# Mutating a nanobody against a UBC core domain

The target is a UBC core domain-containing protein from Dikarya, and the sequence shown may be a single domain of it.

Target: MTYWNGTILGPPHSNHANRIYSLSIECGPNYPDEPPKIKFISRVNLPCVDVNTGEVKPTEFHTLRDWKRSYTMETILLELRKEMALPANKKLGQPKEGTTF

Starting nanobody (VHH): QVQLQESGGGLVQAGGSLRLSCTTSGFTSSLDIVSWFRQAPGEEREFVGEISTSSGSTRYADSVKGRFTISRDNAKNTFYLQMNSLKTEDTAVYYCARLFLVPLRKGGEPPNPWGQGTQVTVSS

This is the structural model for those sequences.
């Protein structure tokens, strides 16, 4: 069981832009055969992220839903950044910068 | 301890050039994206540009396209922002940032993603 802190740079041309998001990543004993648990520490409004806890919901995020043992924590961070840039997501209103779950 | 250190700022006349450096001291493997931001007094931080370390692709804000170039030192964790044809509106504190992964210490706080930056002042 290991814990990691990761960051995501909000993509340009989105309401996430100009922000750095901090996340916690929990790698259980079966990682990488099973995906890690991912939680945003920085507040974010993103459909795959639980509004109350900051947890990335595996059923709502393709990288975790269709997990492969060849994926890395970097894969997860980069794919979450791409989620922020999706047309449906890039204009979502965002919480005040610097607030946390 | 220190994740990102910006340097190379200073006072320069409009039309001049300046090169900023961002040196990283990470505990784990590098991530794919390194970005530069800037913040003028009383304003929010503004994206300047980014480089993908895996592909080498770069991307810039419209306000700096054609004037600023991001590059990397192949042998080191140093990234550069070359700023040419500087304008007074480029005056700001410049920050670098990157995605990173570090072990989360017991009871520790995540690292502050924003350092002190480096001041660039462009005079007319």
């Amino acid at each position: 069981m290991t814990y990691w802190n990761g960051t995501i740079l909000g993509p340009p041309h989105s309401n996430h832009a100009n922000r750095i998001y901090s996340l916690s990543i929990e790698c259980g004993p079966n990682y990488p055969d099973e995906p890690p648990k991912i939680k945003f520490i920085s507040r974010v409004n993103l459909p795959c992220v639980d509004v109350n806890t900051g947890e990335v919901k595996p059923t709502e995020f393709h990288t975790l839903r269709d997990w492969k043992r060849s994926y890395t924590m970097e894969t997860i961070l980069l794919e979450l950044r791409k989620e922020m840039a999706l047309p449906a997501n890039k204009k979502l209103g965002q919480p005040k910068e610097g607030t946390t779950f | 301890q220190v994740q990102l250190q910006e340097s190379g700022g200073g006072l320069v006349q409009a039309g001049g050039s300046l090169r900023l450096s961002c040196t990283t001291s990470g505990f784990t493997s590098s991530l794919d994206i390194v970005s530069w931001f800037r913040q003028a007094p009383g304003e929010e931080r503004e994206f300047v540009g980014e480089i993908s370390t895996s592909s080498g692709s770069t991307r810039y804000a419209d306000s700096v396209k054609g004037r600023f170039t991001i590059s990397r030192d192949n042998a080191k964790n140093t990234f550069y922002l070359q700023m040419n044809s500087l304008k007074t509106e480029d005056t700001a504190v410049y920050y670098c940032a990157r995605l990173f992964l570090v072990p989360l210490r017991k009871g520790g706080e995540p690292p502050n993603p924003w350092g002190q930056g480096t001041q660039v002042t462009v005079s007319s």

Numbering runs sequentially along each chain, without an antibody scheme. All structures and outcomes here are computed, and none is measured.

The site spans the target's strand residues Y3 to L9 and I20, the loop residues P12 and N18, and a helical face where nonpolar M73, L77 and L78 lie among charged E74 and R81. In the starting model, the binder's CDR3 runs along the strand, with F100, V102 and L104 making backbone hydrogen bonds to target T7, N5 and Y3. Binder CDR1 meets the helix, E50 in CDR2 forms a salt bridge with target R81, and the framework covers target P12, N18 and I20.

Each variant is built on and compared with the current lead, initially the starting nanobody. All mutations are in the binder.

## R98W and L99Y

This CDR3 pair is predicted to be deleterious. R98 only grazes target T7 and L9, while L99 rests against target I8 and L77. The variant cannot be placed reliably, so crowding by the aromatic rings is only a guess.

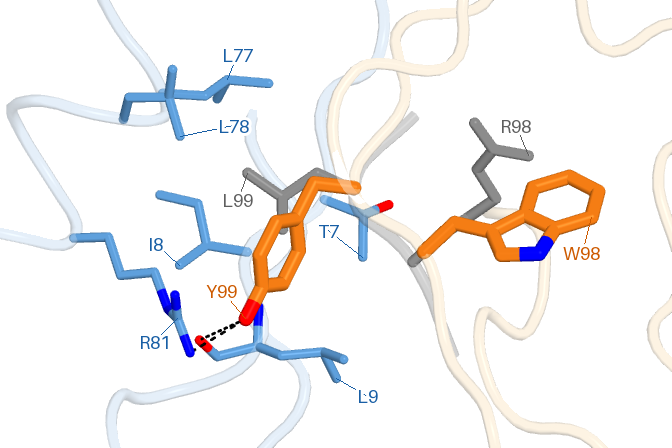
R98W and L99Y near target T7, I8, L9 and L77, with old side chains gray, new ones orange and target residues blue. Throughout, dashed lines are the polar contacts of just the one model drawn; the description keeps to bonds found in a majority of the models.

## R59S and L104Y

Together, R59S in CDR2 and L104Y in CDR3 are predicted to be neutral. Serine gives up target P12. Tyrosine keeps target N5 but loses W4 and Y3, including the backbone bond. Binder K106 picks up target Y3, perhaps compensating. Neither mutation is kept.

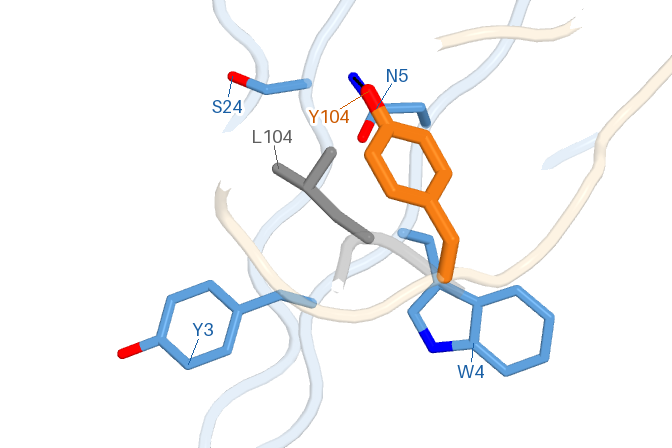
L104Y beside target Y3, W4 and N5.

## F100L and P110Y

These CDR3 mutations leave predicted affinity about the same and are not retained. L100 keeps the backbone bond to target T7 without the ring's packing, while Y110 settles against target N5 and I41, which proline only brushes. The loss and gain may cancel.

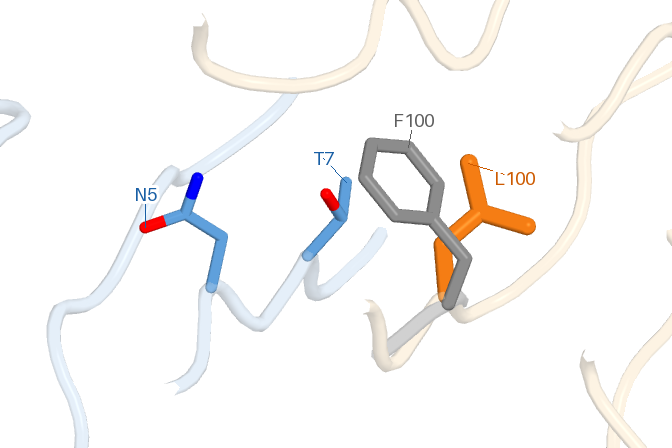
F100L beside target N5 and T7.

## D32M

D32M in CDR1 is predicted to be tolerated, without improvement. Aspartate hardly reaches target L78, whereas methionine contacts both L78 and E74, and binder S30 also meets target E74. The added contact brings no predicted benefit, and D32 stays.

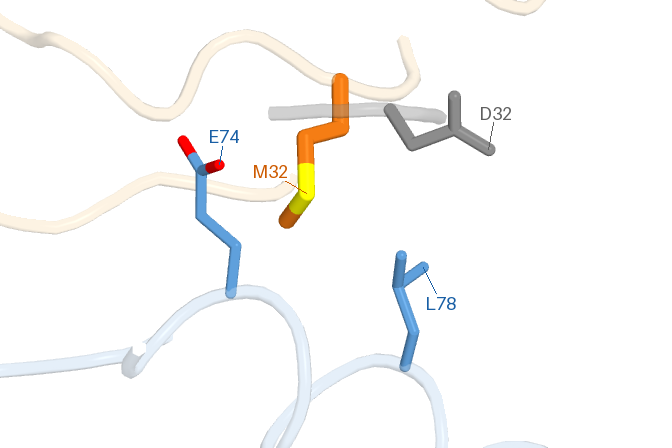
D32M beside target E74 and L78.

## L99V

Shortening this CDR3 side chain is predicted to be neutral. Valine holds target L77 but no longer reaches I8, and binder L104 stops packing against target Y3. A smaller aliphatic group seems acceptable here, though the current lead is unchanged.

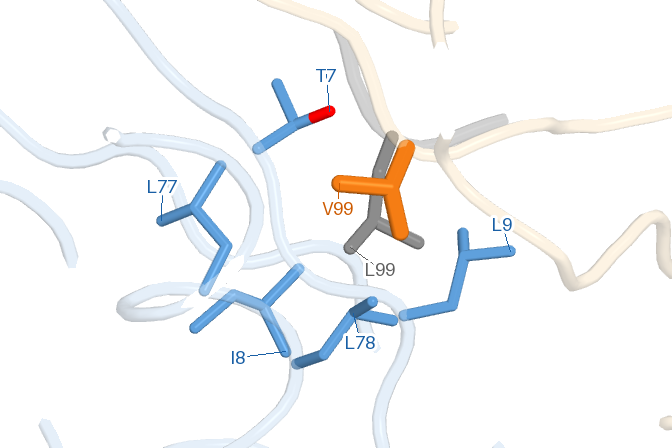
L99V among target I8, L9, L77 and L78.

## S29G and F100G

Predicted affinity increases with S29G in CDR1 and F100G in CDR3, and both enter the current lead. Position 29 loses its hydrogen bond to target E74, and position 100 retains only its backbone bond to target T7. These losses do not explain the gain, and neither glycine can be credited separately.

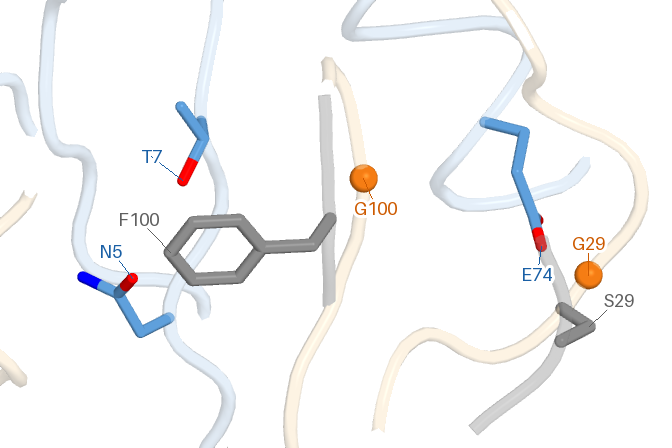
S29G and F100G with target N5, T7 and E74.

## L99M and P103L

This CDR3 pair is expected to help and is carried forward. In the current lead, L99 contacts only target I8, whereas methionine also reaches L9, L77, L78 and R81. Its long, flexible chain plausibly suits the space between strand and helix. L103 lies against target W4, as proline does, and framework R45 gains a salt bridge to target E97. Either mutation could be responsible.

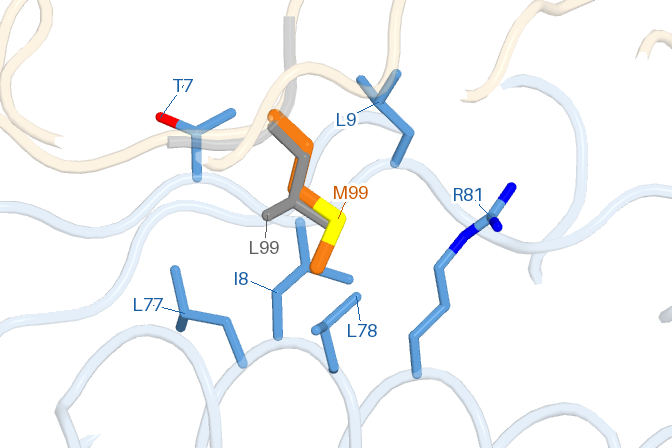
L99M among target I8, L9, L77, L78 and R81.

## K106L

K106L in CDR3 is predicted to be neutral and is set aside. Neither side chain makes lasting contact with the target, which probably explains why removing the charge matters little.

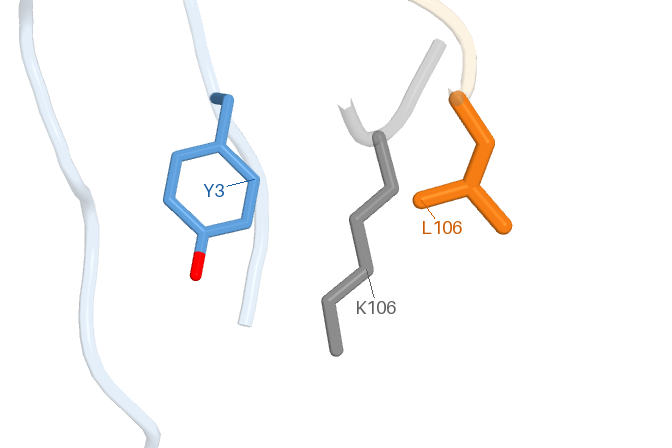
K106L with target Y3.

## V34S and L104F

Predicted affinity holds steady with V34S in CDR1 and L104F in CDR3, and neither is adopted. Position 34 stays clear of the target. Phenylalanine reproduces leucine's backbone bond to target Y3 and its contacts with Y3, W4 and N5, suggesting room for a ring. New hydrogen bonds from binder R98 and G100 to target T7 bring no evident advantage.

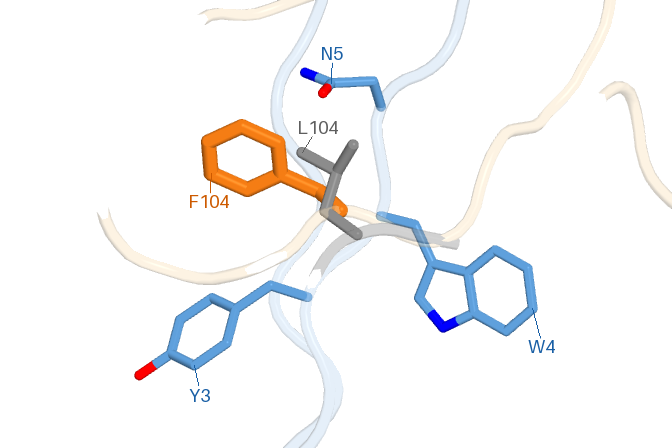
L104F beside target Y3, W4 and N5.

## L31M

L31M in CDR1 is predicted to be tolerated, but is not kept. Leucine leans on target E74 and L78, while methionine finds no stable partner. These particular helix contacts therefore appear dispensable.

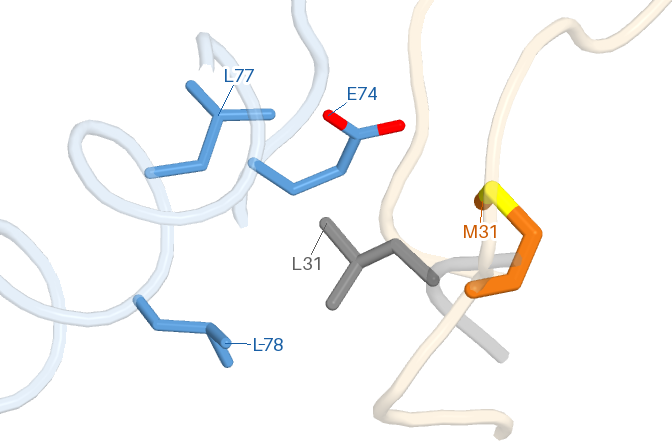
L31M near target E74, L77 and L78.

## L103T

Predicted affinity decreases sharply with L103T in CDR3. Leucine contacts target W4, but the threonine variant has no dependable binding geometry. A shorter, branched, partly polar side chain may be unable to replace that nonpolar packing.

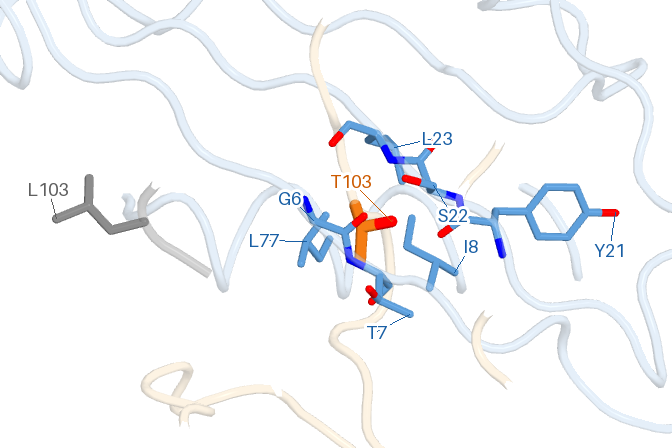
L103T laid onto the earlier design's pose, near target G6, I8, L23 and L77.

## L103E

L103E is predicted to be severely damaging. Again the leucine that meets target W4 is gone, and the binder's placement becomes uncertain. Burying a carboxylate is generally costly, and together with threonine this suggests that position 103 needs a hydrophobic residue.

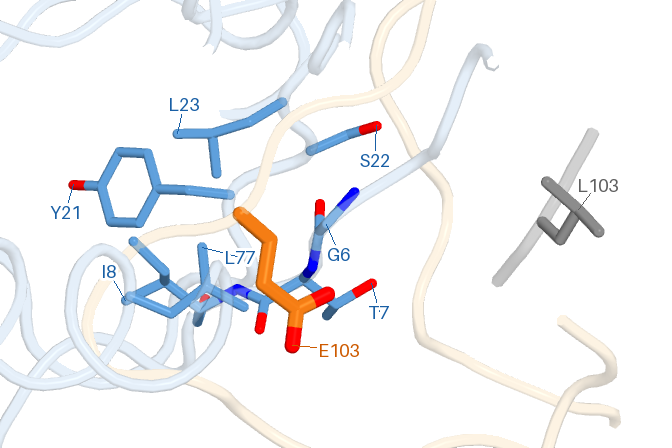
L103E laid onto the earlier design's pose, near target G6, I8, L23 and L77.

## A97Y and L103M

These CDR3 mutations are expected to hurt. A97 contacts target L9 and I20; tyrosine keeps I20 and trades L9 for a hydrogen bond to T7. M103 keeps target W4 and adds T2. Elsewhere, binder R45, M99 and P111 lose target E97, L9 and N5, respectively. Tyrosine's bulk may displace its neighbours, although methionine's share is unknown.

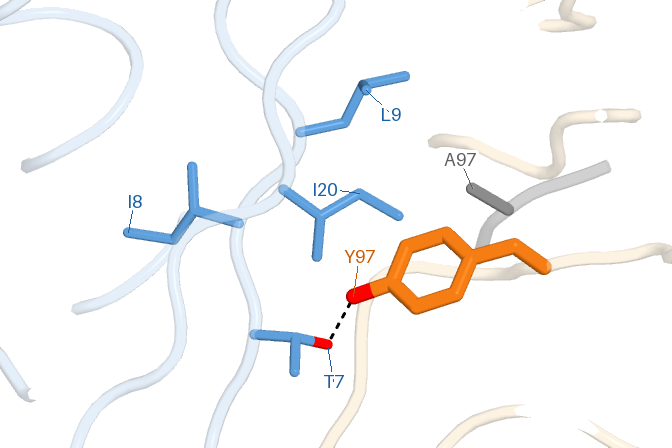
A97Y among target T7, I8, L9 and I20.

## V102P

V102P in CDR3 is predicted to be strongly deleterious. Valine's backbone bonds to target N5, whereas proline ends up against target E74, L77 and L78 in a shifted pose. Binder L103 now pairs with target T7, binder L104 moves to the helix, and the salt bridge to target E97 disappears. Proline lacks an amide hydrogen and constrains the backbone, which likely disrupts the original strand pairing.

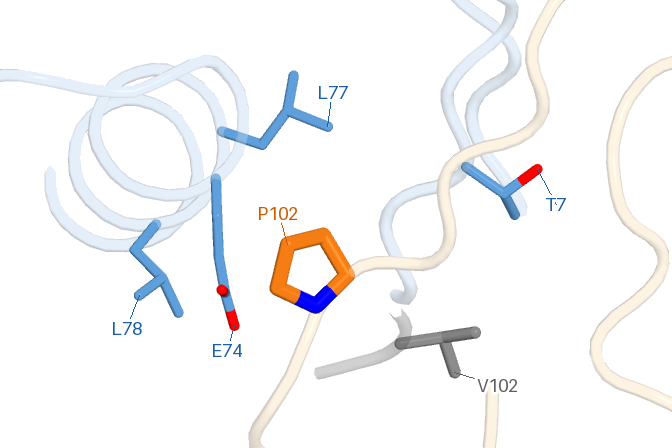
V102P with target T7, E74, L77 and L78, the old binder laid onto the new pose.

## G100F

Restoring phenylalanine in CDR3 is predicted to be beneficial, and this variant becomes the current lead. The backbone bond to target T7 persists, joined by packing and further hydrogen bonding there. Binder E50, M99 and V102 also gain contact with target P12, T7 and N5, respectively. The earlier gain with glycine may have come from S29G, or the ring may matter more alongside M99 and L103.

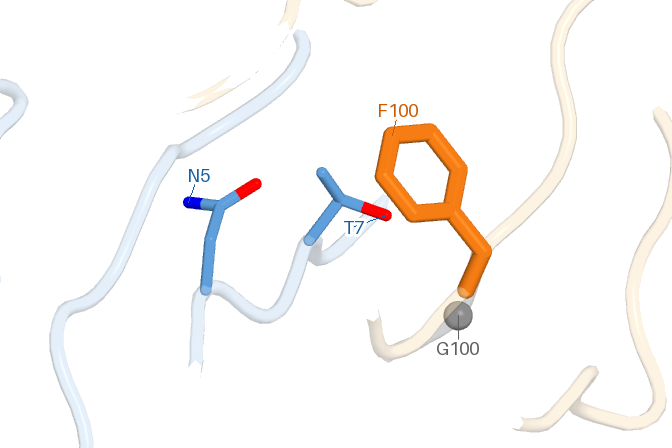
G100F beside target N5 and T7.

## E50K and L104T

With E50K in CDR2 and L104T in CDR3, predicted affinity decreases. Lysine forfeits the salt bridge to target R81 and the contact with P12. Threonine keeps the backbone bond to target Y3 but loses N5, and binder I33 leaves target L9 and R81, though some contacts form elsewhere. Charge reversal near an arginine is a plausible cause, but it is not tested alone.

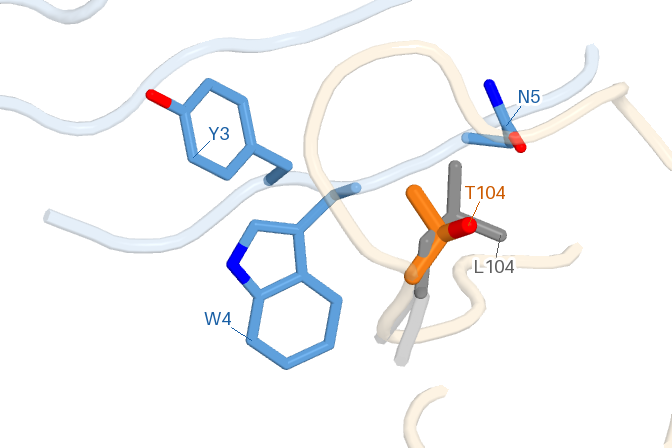
L104T beside target Y3, W4 and N5.

## F100Y and L101R

This CDR3 pair is expected to hurt badly. The binder adopts another pose, in which Y100 loses target T7 and only skims L9. L101 covers target M73, E74 and L77, while arginine instead bonds through its backbone to target L9 and lies against the similarly charged R81. A charge probably suits leucine's largely nonpolar patch poorly, though tyrosine may contribute.

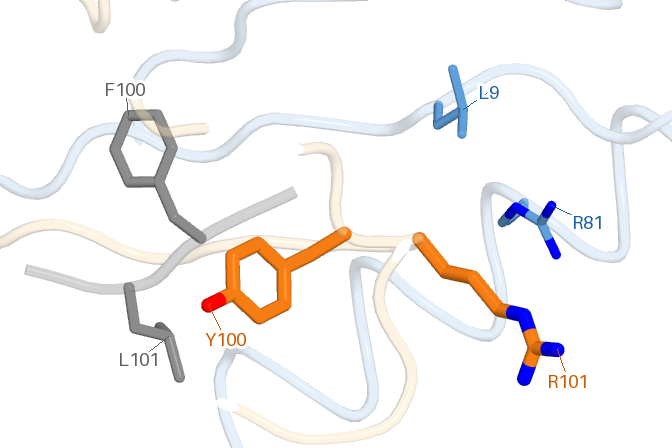
F100Y and L101R with target L9 and R81, the old binder laid onto the new pose.

## S52N

S52N in CDR2 is predicted to be advantageous and joins the current lead. Neither residue engages the target consistently. Framework R45 gains a hydrogen bond to target N18, so the effect may be indirect, but the contacts offer no clear mechanism.

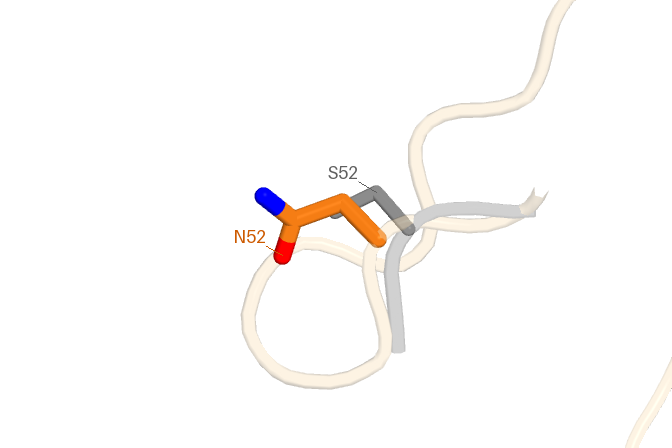
S52N, with no target residue close enough to be drawn.

## F100G

On its own, F100G in CDR3 causes a large decrease in predicted affinity, so phenylalanine stays. Glycine keeps only the backbone pairing with target T7. Binder F37, M99 and P110 lose target L9, T7 and N5, respectively, although M99 gains target R81. In this background, the ring appears to support packing beyond its own position.

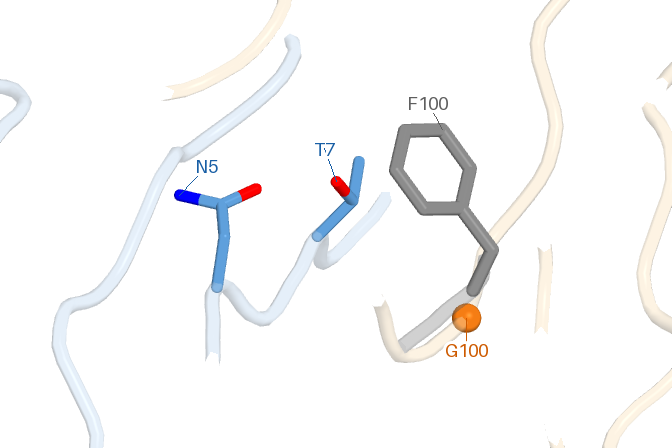
F100G beside target N5 and T7.

## The resulting design

The best design overall is the S52N variant, which carries S29G, S52N, L99M and P103L and has the original F100 restored. Its predicted affinity is far higher than that of the starting nanobody, and its interface is modelled with confidence.

Final sequence: QVQLQESGGGLVQAGGSLRLSCTTSGFTGSLDIVSWFRQAPGEEREFVGEINTSSGSTRYADSVKGRFTISRDNAKNTFYLQMNSLKTEDTAVYYCARMFLVLLRKGGEPPNPWGQGTQVTVSS

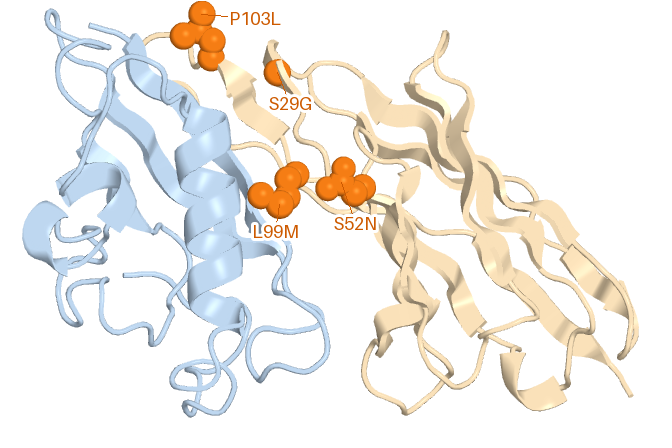
The final complex, with the target pale blue, the binder pale orange and side chains that differ from the start as orange spheres.

## What this target wants from a binder

The predictions favor a CDR3 whose backbone at positions 100, 102 and 104 pairs with target T7, N5 and Y3, with hydrophobic side chains in between. The preferred combination has methionine at 99 bridging strand and helix, leucine at 101 against target M73 and L77, and leucine at 103 against target W4. With these in place, phenylalanine at 100 is clearly favored over glycine.

Around this core, the best model keeps binder E50 opposite target R81, binder R45 near target N18 and E97, and a small A97 against target I20. Asparagine is favored at binder position 52 without direct contact. Binder positions 31, 32 and 106 accept the substitutions tried, and 104 accepts aromatic residues.

The predictions argue most directly against proline at 102 and polar or charged residues at 103. With less certainty, because the mutations come in pairs, they also disfavor large aromatics at 97 to 99 and positive charge at 50 or 101.